Q: What are the sequences?

A: The target, an animal homolog of the copper homeostasis protein CutC, is: MEVCVDSVQSAINAQAGGASRVELCSNLMEGGTTPSIGLLRVIKSQITIPVFVMIRSRGGDFCYNDLEMEVMKEDLLALKRAGADGFVFGVLTQDGEVNAAACQSLLDIARPCPVTFHRGNNIII

The starting antibody Fv is: VH: EVQLVESGGGVVQPGGSLRLSCAASGFTFDDYRMHWVRQAPGKGLEWVSVINGDPDYKYYADSVKGRFSISRDDSKNSLYLQMNSLRTEDTALYYCAKLTDSAIVDDDDYIDGLDVWGQGTTVTVSS VL: QSVLTQPPSASGTPGQRVTISCSGSSSKILGSYVNWYQQLPGTAPKLLIYSNNRRASGVPDRFSGSKSGTSASLAISGLQSEDEADYYCAARGPGNRRVFGGGTKLTVL

Folding the sequences together gives this model.
Amino acid sequence: MEVCVDSVQSAINAQAGGASRVELCSNLMEGGTTPSIGLLRVIKSQITIPVFVMIRSRGGDFCYNDLEMEVMKEDLLALKRAGADGFVFGVLTQDGEVNAAACQSLLDIARPCPVTFHRGNNIII
Amino acid sequence: EVQLVESGGGVVQPGGSLRLSCAASGFTFDDYRMHWVRQAPGKGLEWVSVINGDPDYKYYADSVKGRFSISRDDSKNSLYLQMNSLRTEDTALYYCAKLTDSAIVDDDDYIDGLDVWGQGTTVTVSS
Amino acid sequence: QSVLTQPPSASGTPGQRVTISCSGSSSKILGSYVNWYQQLPGTAPKLLIYSNNRRASGVPDRFSGSKSGTSASLAISGLQSEDEADYYCAARGPGNRRVFGGGTKLTVL
């Protein structure tokens, strides 16, 4: 069971309630965006279950421009190095299809961390 | 082709020091969380330490905390374990190990196994 | 002493199914994912099962894992003489730590 959380206390409560994994974000009320490294560090010190980090530079759709993608790549790398157990993201084209090239560029940076895709559970590499 | 090779083991007296090395090849070392695991003669596996890709994030077993220091040099693809104030109970075969590569997992899944291990290097602490 | 408890030994004859249990002392230790390692005599451990029930690359389908509550099991069906080894369960501890069970020596009779 995975639980979405945006605070240290929520992560602690999720583990106590039997979650096997948490998805960490900021601003869950806006659908969730990339959390801070500080939030990740403190949560990792408090819980034992894996912490998957959302990589999402803004709310709204999943059609990111080049600068938004650069933000996502930089955040992904920093959070990976800081000890994220995995990542959650998805990138769409303007037509609502999976943007395979953009997703692959994020997957390449996420390696070796596991990734869960936002719009589906299988991204073929 | 992925390999981990430990070295630096030896015989020391209690209170002595040793530095273990683990040379990595066949993968992009910089990004991998790396572990030390030891096994005393005739005993089970005991986790010793982990270091993240960011070397500021390190963790130790309680039995070694304050005496052992894990580090890495990404330019040399090398993992280290500095062992100080050694005790007879530190006598063991010391392995380094690499976290599994993973790609896509479902919401209810997670991959964190140690899939590549070295051959180990022997540390003997005796008077 | 281990937070993960395994029987110290198990045995079976070729063709038999054997199981090896792994119990946690609290839900914090076995509330998440369990890995299993095989260690053949004189060799380094080999990852066998990850994520409770998934086989590592190259592991035969006669090896299977399961988890329920604070208990996990490794099952070996169609037991073969080369399965004689030590088996360890492992789980996460606080802050990227790992916890190993005490190990089970499997003898193939």

Q: Where does it sit?

A: The heavy chain meets the target's R41, K80 to D85, R21 and the stretch around P114. The light chain covers K44 and T48 to P50. Numbering is sequential along each chain, and residues not marked heavy or light are the target's. Every structure and binding effect here is computed, not measured.

Q: With heavy Y57D, heavy Y110L and light P94A, is binding tightened or loosened?

A: Seemingly neither, by prediction. Heavy 57 in CDR-H2 gives up its packing on R41 and A82, and light 94 in CDR-L3 loosens from T48. In CDR-H3, leucine still covers P50, F52 and P114 but cannot hydrogen-bond to D85. A new salt bridge from heavy D54 to R41 may compensate. The starting design stays.

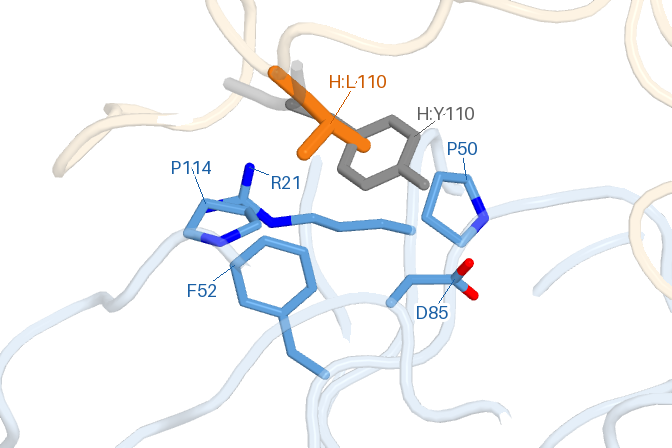
Heavy Y110L near P50, F52, D85 and P114, with the old side chain gray, the new one orange and target residues blue. Throughout, dashed lines are the polar contacts of just the one model drawn; the text counts only contacts that most of the models share.

Q: Does heavy D106E strengthen binding?

A: No, predicted binding stays about the same. This CDR-H3 residue keeps its backbone hydrogen bond to R21, and the longer side chain reaches N122 to no evident advantage.

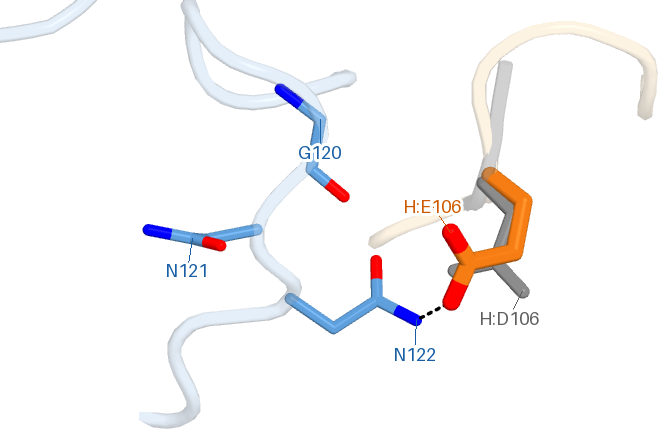
Heavy D106E beside G120, N121 and N122.

Q: If we introduce heavy D107E next door, should we expect an improvement?

A: No, expect no meaningful change. The acid no longer sits close to the like-charged E2, while the hydrogen bond to R21, made through the backbone, persists.

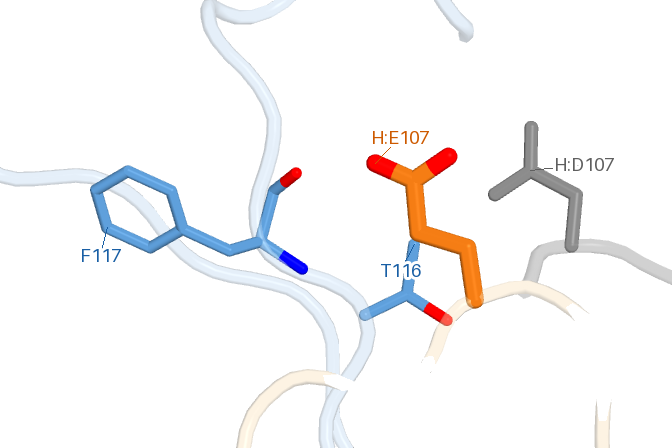
Heavy D107E near T116 and F117, with the old binder laid onto the new pose.

Q: Any binding benefit from heavy Y57W, D106L and Y110I together?

A: None. They are a large predicted liability, and the complex cannot be placed with confidence. The old residues pack on R41 and A82, hydrogen-bond to R21, and fill the patch around P50. Without reliable new contacts, no single replacement can be blamed.

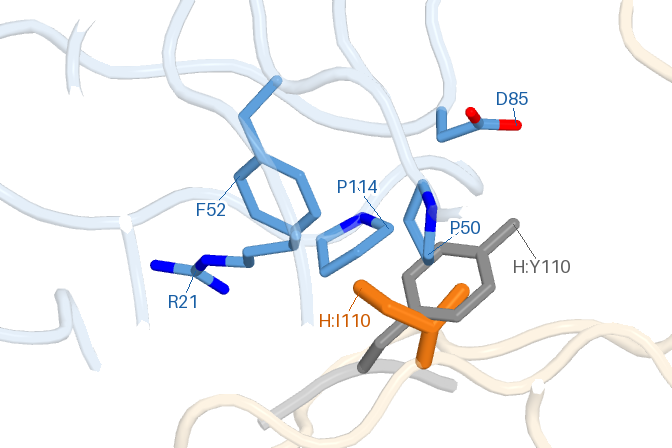
Heavy Y110I with R21, P50, F52, D85 and P114.

Q: With light G93R, is binding tightened or loosened?

A: Neither, as modelled. Glycine and arginine both only graze T48, so this CDR-L3 position appears to have room for a large side chain but little for it to do.

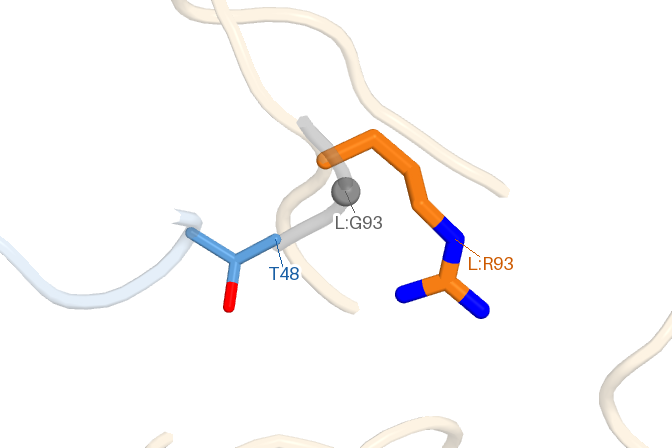
Light G93R beside T48.

Q: Do heavy D54K, light K28L and light S32G strengthen binding?

A: No, predicted binding gets much weaker, with no dependable arrangement of the complex. Originally, heavy D54 lies against R81, while in CDR-L1 light K28 bonds to T48 through its backbone and light S32 rests on I49. Lysine beside R81 could be repelled, but this step does not isolate that.

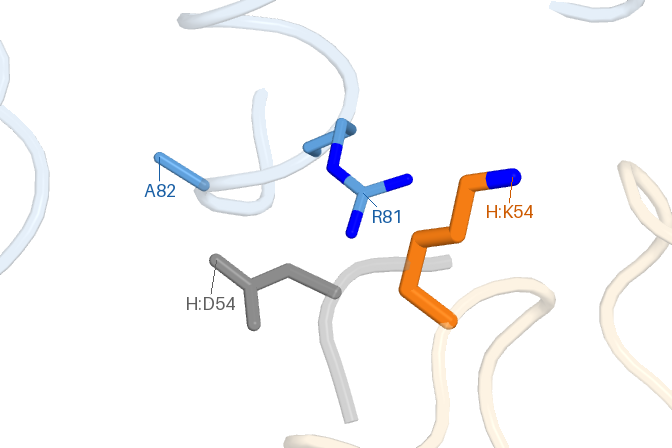
Heavy D54K with R81 and A82.

Q: Should we expect heavy S102I, heavy D107E and light Y33N to improve the binder?

A: No, expect little change. Heavy 102 trades hydrogen bonds to P112 for packing on C113, heavy 107 loses its bond to R21, and light 33 leaves S20 and P50. CDR-H3 also loses backbone bonds to V115 and T116. The contacts do not explain why so many losses cost so little.

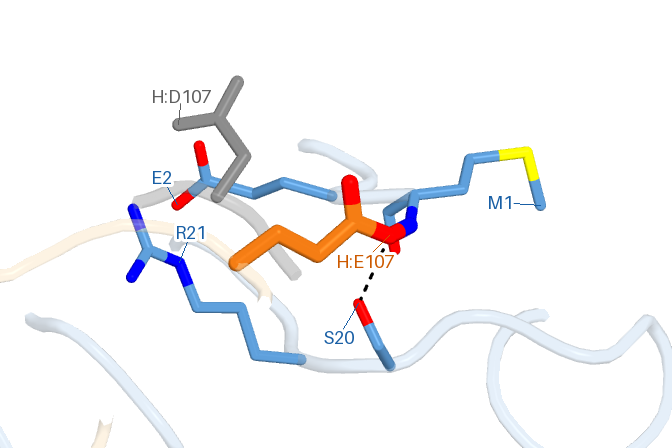
Heavy D107E near M1, E2, S20 and R21, with the old binder laid onto the new pose.

Q: Any binding benefit from light R92K?

A: Yes, a predicted benefit, making this the best design so far. Lysine in CDR-L3 keeps arginine's salt bridge to D85, hydrogen bond to the T48 backbone and packing on P50, and adds I49. It remains near the like-charged K44. Light G95 and heavy D106 gain backbone bonds to K44 and T116, while heavy R33 loses its bridge to D85 and light N96 its bond to K44. The slimmer side chain may let the loops settle differently.

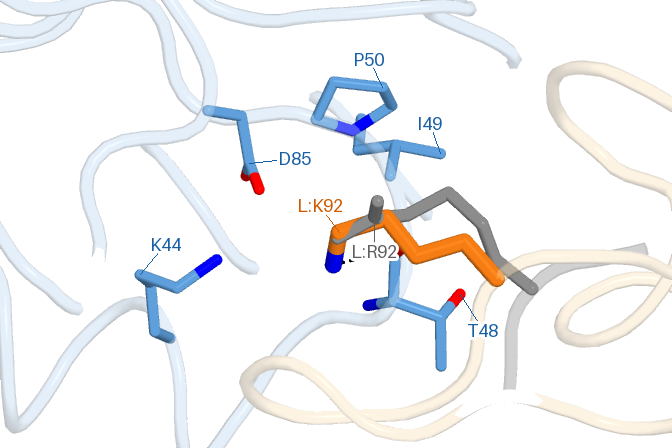
Light R92K among K44, T48, I49, P50 and D85.

Q: With heavy D106T added to that, is binding tightened or loosened?

A: Greatly loosened, the prediction says. The aspartate now hydrogen-bonds to N122 and, through its backbone, to R21 and T116. Threonine keeps only the R21 bond. Since glutamate is tolerated earlier, the position may prefer an acid, or dislike branching near the backbone. The aspartate stays.

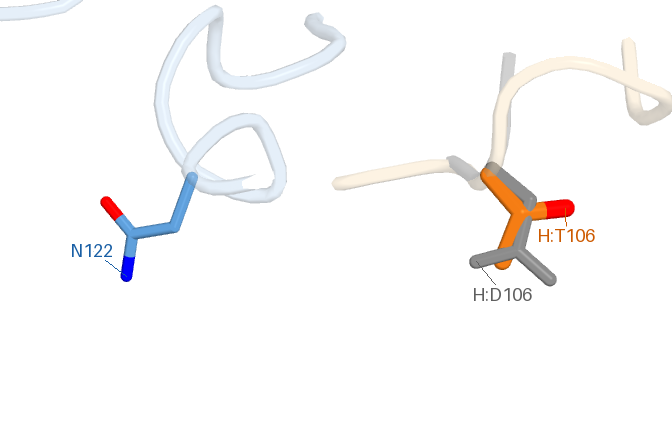
Heavy D106T beside N122.

Q: Do heavy G53L, light G93E and light G95N strengthen binding?

A: Yes, predicted binding strengthens, and all three enter the best design so far. In CDR-H2, leucine packs on K80 and R81, where glycine hardly reaches; the long hydrocarbon stems of these basic residues can suit a nonpolar partner. Light N95 keeps one backbone bond to K44, loses another and packs on S45. Light E93 still only brushes T48, and heavy R33 regains its bridge to D85. The credit cannot be divided among the three.

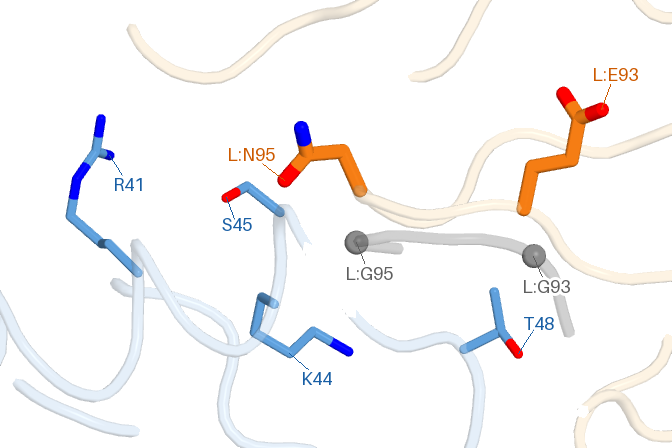
Light G95N and G93E near R41, K44, S45 and T48.

Q: If we introduce light N96D, should we expect an improvement?

A: Yes, improvement is expected, and it joins the best design so far. A hydrogen bond from CDR-L3 to K44 becomes a salt bridge. K44 has the positive heavy R33 and light K92 nearby, so an acid plausibly helps balance the cluster. That seems to outweigh its closeness to D85 and the loss of heavy D108's bridge to R21.

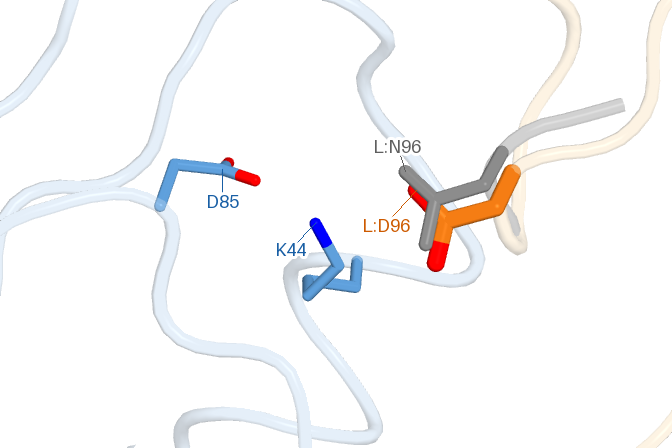
Light N96D with K44 and D85.

Q: Any binding benefit from going back with light K92R?

A: No benefit and no harm predicted. Lysine by now has no steady bridge to D85. Arginine restores one, but heavy R33 loses its contacts with G83, and light G31 its bond to Q15. Lysine stays, though its earlier advantage apparently depends on the surroundings.

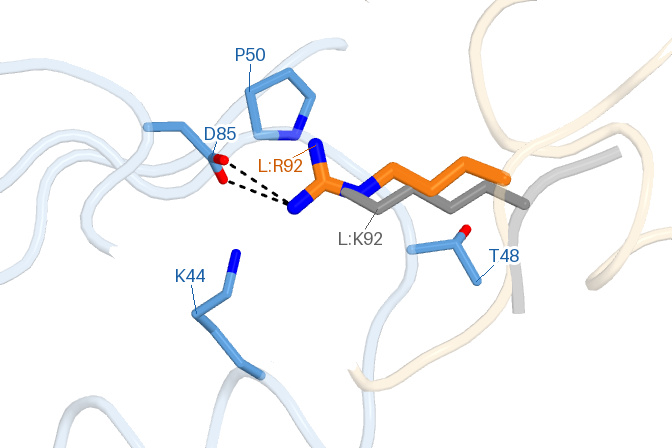
Light K92R among K44, T48, P50 and D85.

Q: With light G31A, is binding tightened or loosened?

A: Seemingly neither in the model. This CDR-L1 glycine makes backbone hydrogen bonds to Q15 and T48. Alanine exchanges them for packing on Q15, perhaps a roughly even trade, and is not kept.

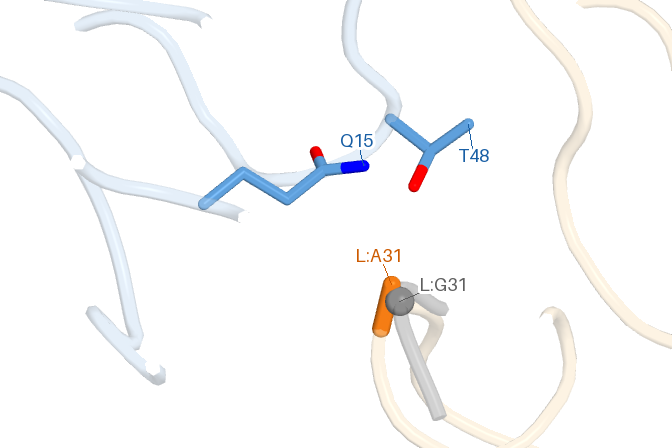
Light G31A beside Q15 and T48.

Q: Do heavy D31Y, R33L and D107S strengthen binding?

A: No, predicted binding gets weaker. In CDR-H1, tyrosine packs on R111 and P112 but forfeits the salt bridge to K80. Leucine makes no lasting contact, whereas arginine bridges to D85 and bonds to the G83 and A84 backbone. Heavy S107 gains a backbone bond to R21. The lost charge pairs are a likely cause, though neither is tested alone.

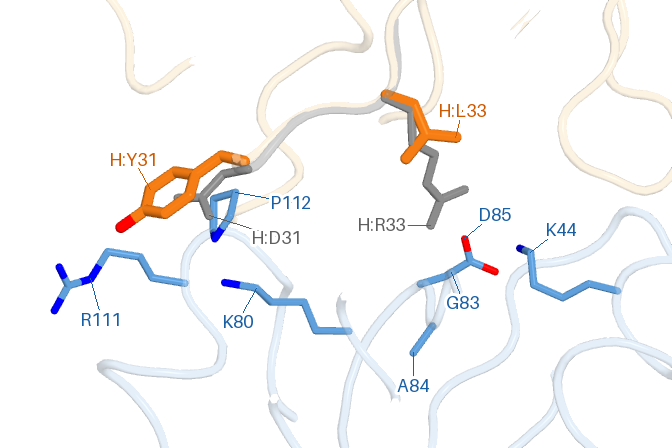
Heavy D31Y and R33L with K44, K80, G83, A84, D85, R111 and P112.

Q: If we introduce heavy D54L, should we expect an improvement?

A: No, expect a decline. Leucine still packs on R81, but the backbone-to-backbone hydrogen bond with it disappears. Aspartate may support the local shape of CDR-H2, and its charge may suit this basic patch. That would also fit the poor result with lysine here in a combination.

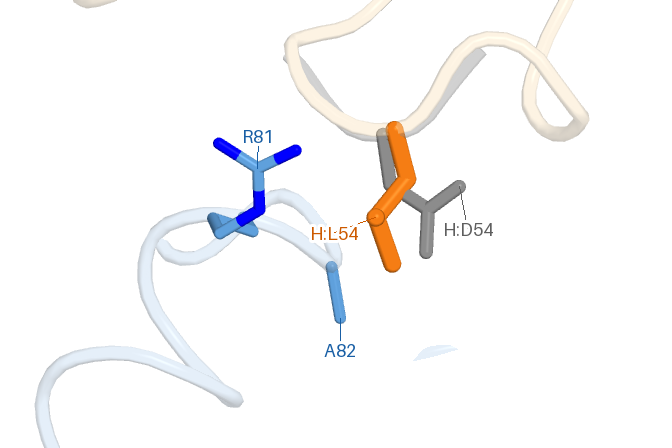
Heavy D54L beside R81 and A82.

Q: Any binding benefit from light Y33F?

A: No predicted benefit, and no harm. Removing the hydroxyl costs a hydrogen bond to the S20 backbone, but the ring packs on S20 and P50. The hydroxyl appears dispensable.

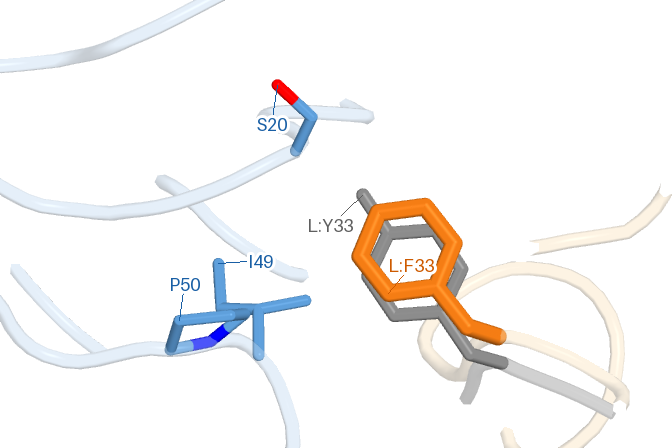
Light Y33F near S20, I49 and P50.

Q: Which design comes out best overall?

A: The one with heavy G53L and light R92K, G93E, G95N and N96D. It is predicted to bind far better than the start, with a confidently modelled interface. Its sequence is: VH: EVQLVESGGGVVQPGGSLRLSCAASGFTFDDYRMHWVRQAPGKGLEWVSVINLDPDYKYYADSVKGRFSISRDDSKNSLYLQMNSLRTEDTALYYCAKLTDSAIVDDDDYIDGLDVWGQGTTVTVSS VL: QSVLTQPPSASGTPGQRVTISCSGSSSKILGSYVNWYQQLPGTAPKLLIYSNNRRASGVPDRFSGSKSGTSASLAISGLQSEDEADYYCAAKEPNDRRVFGGGTKLTVL

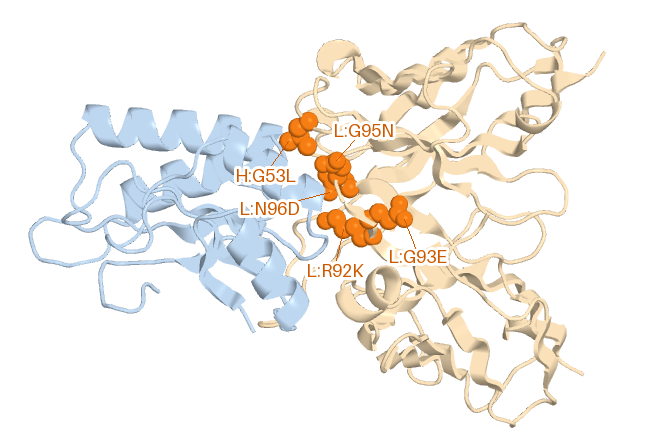
The whole final complex, target pale blue and binder pale orange, with side chains that differ from the start as orange spheres.

Q: What does this target want from a binder?

A: The predictions favor matching its charges, most clearly with an acid at light 96 for K44. They also support aspartate at heavy 54 by R81 and, on evidence from a combined step, heavy D31 for K80 and heavy R33 for D85. Light 92 works with a basic residue, lysine doing at least as well as arginine.

Heavy L53 on K80 and R81 and light N95 on K44 and S45 are favored as part of a group. Tyrosines at heavy 57, heavy 110 and light 33 cover R41, P114 and P50, although some substitutes are tolerated at each. Light 93 and heavy 107 look permissive.

The predictions argue against threonine at heavy 106, where an acid is safer, against leucine at heavy 54, and against removing both CDR-H1 charges together. They also disfavor the two combinations that leave the complex uncertain: heavy Y57W, D106L and Y110I, and heavy D54K with light K28L and S32G.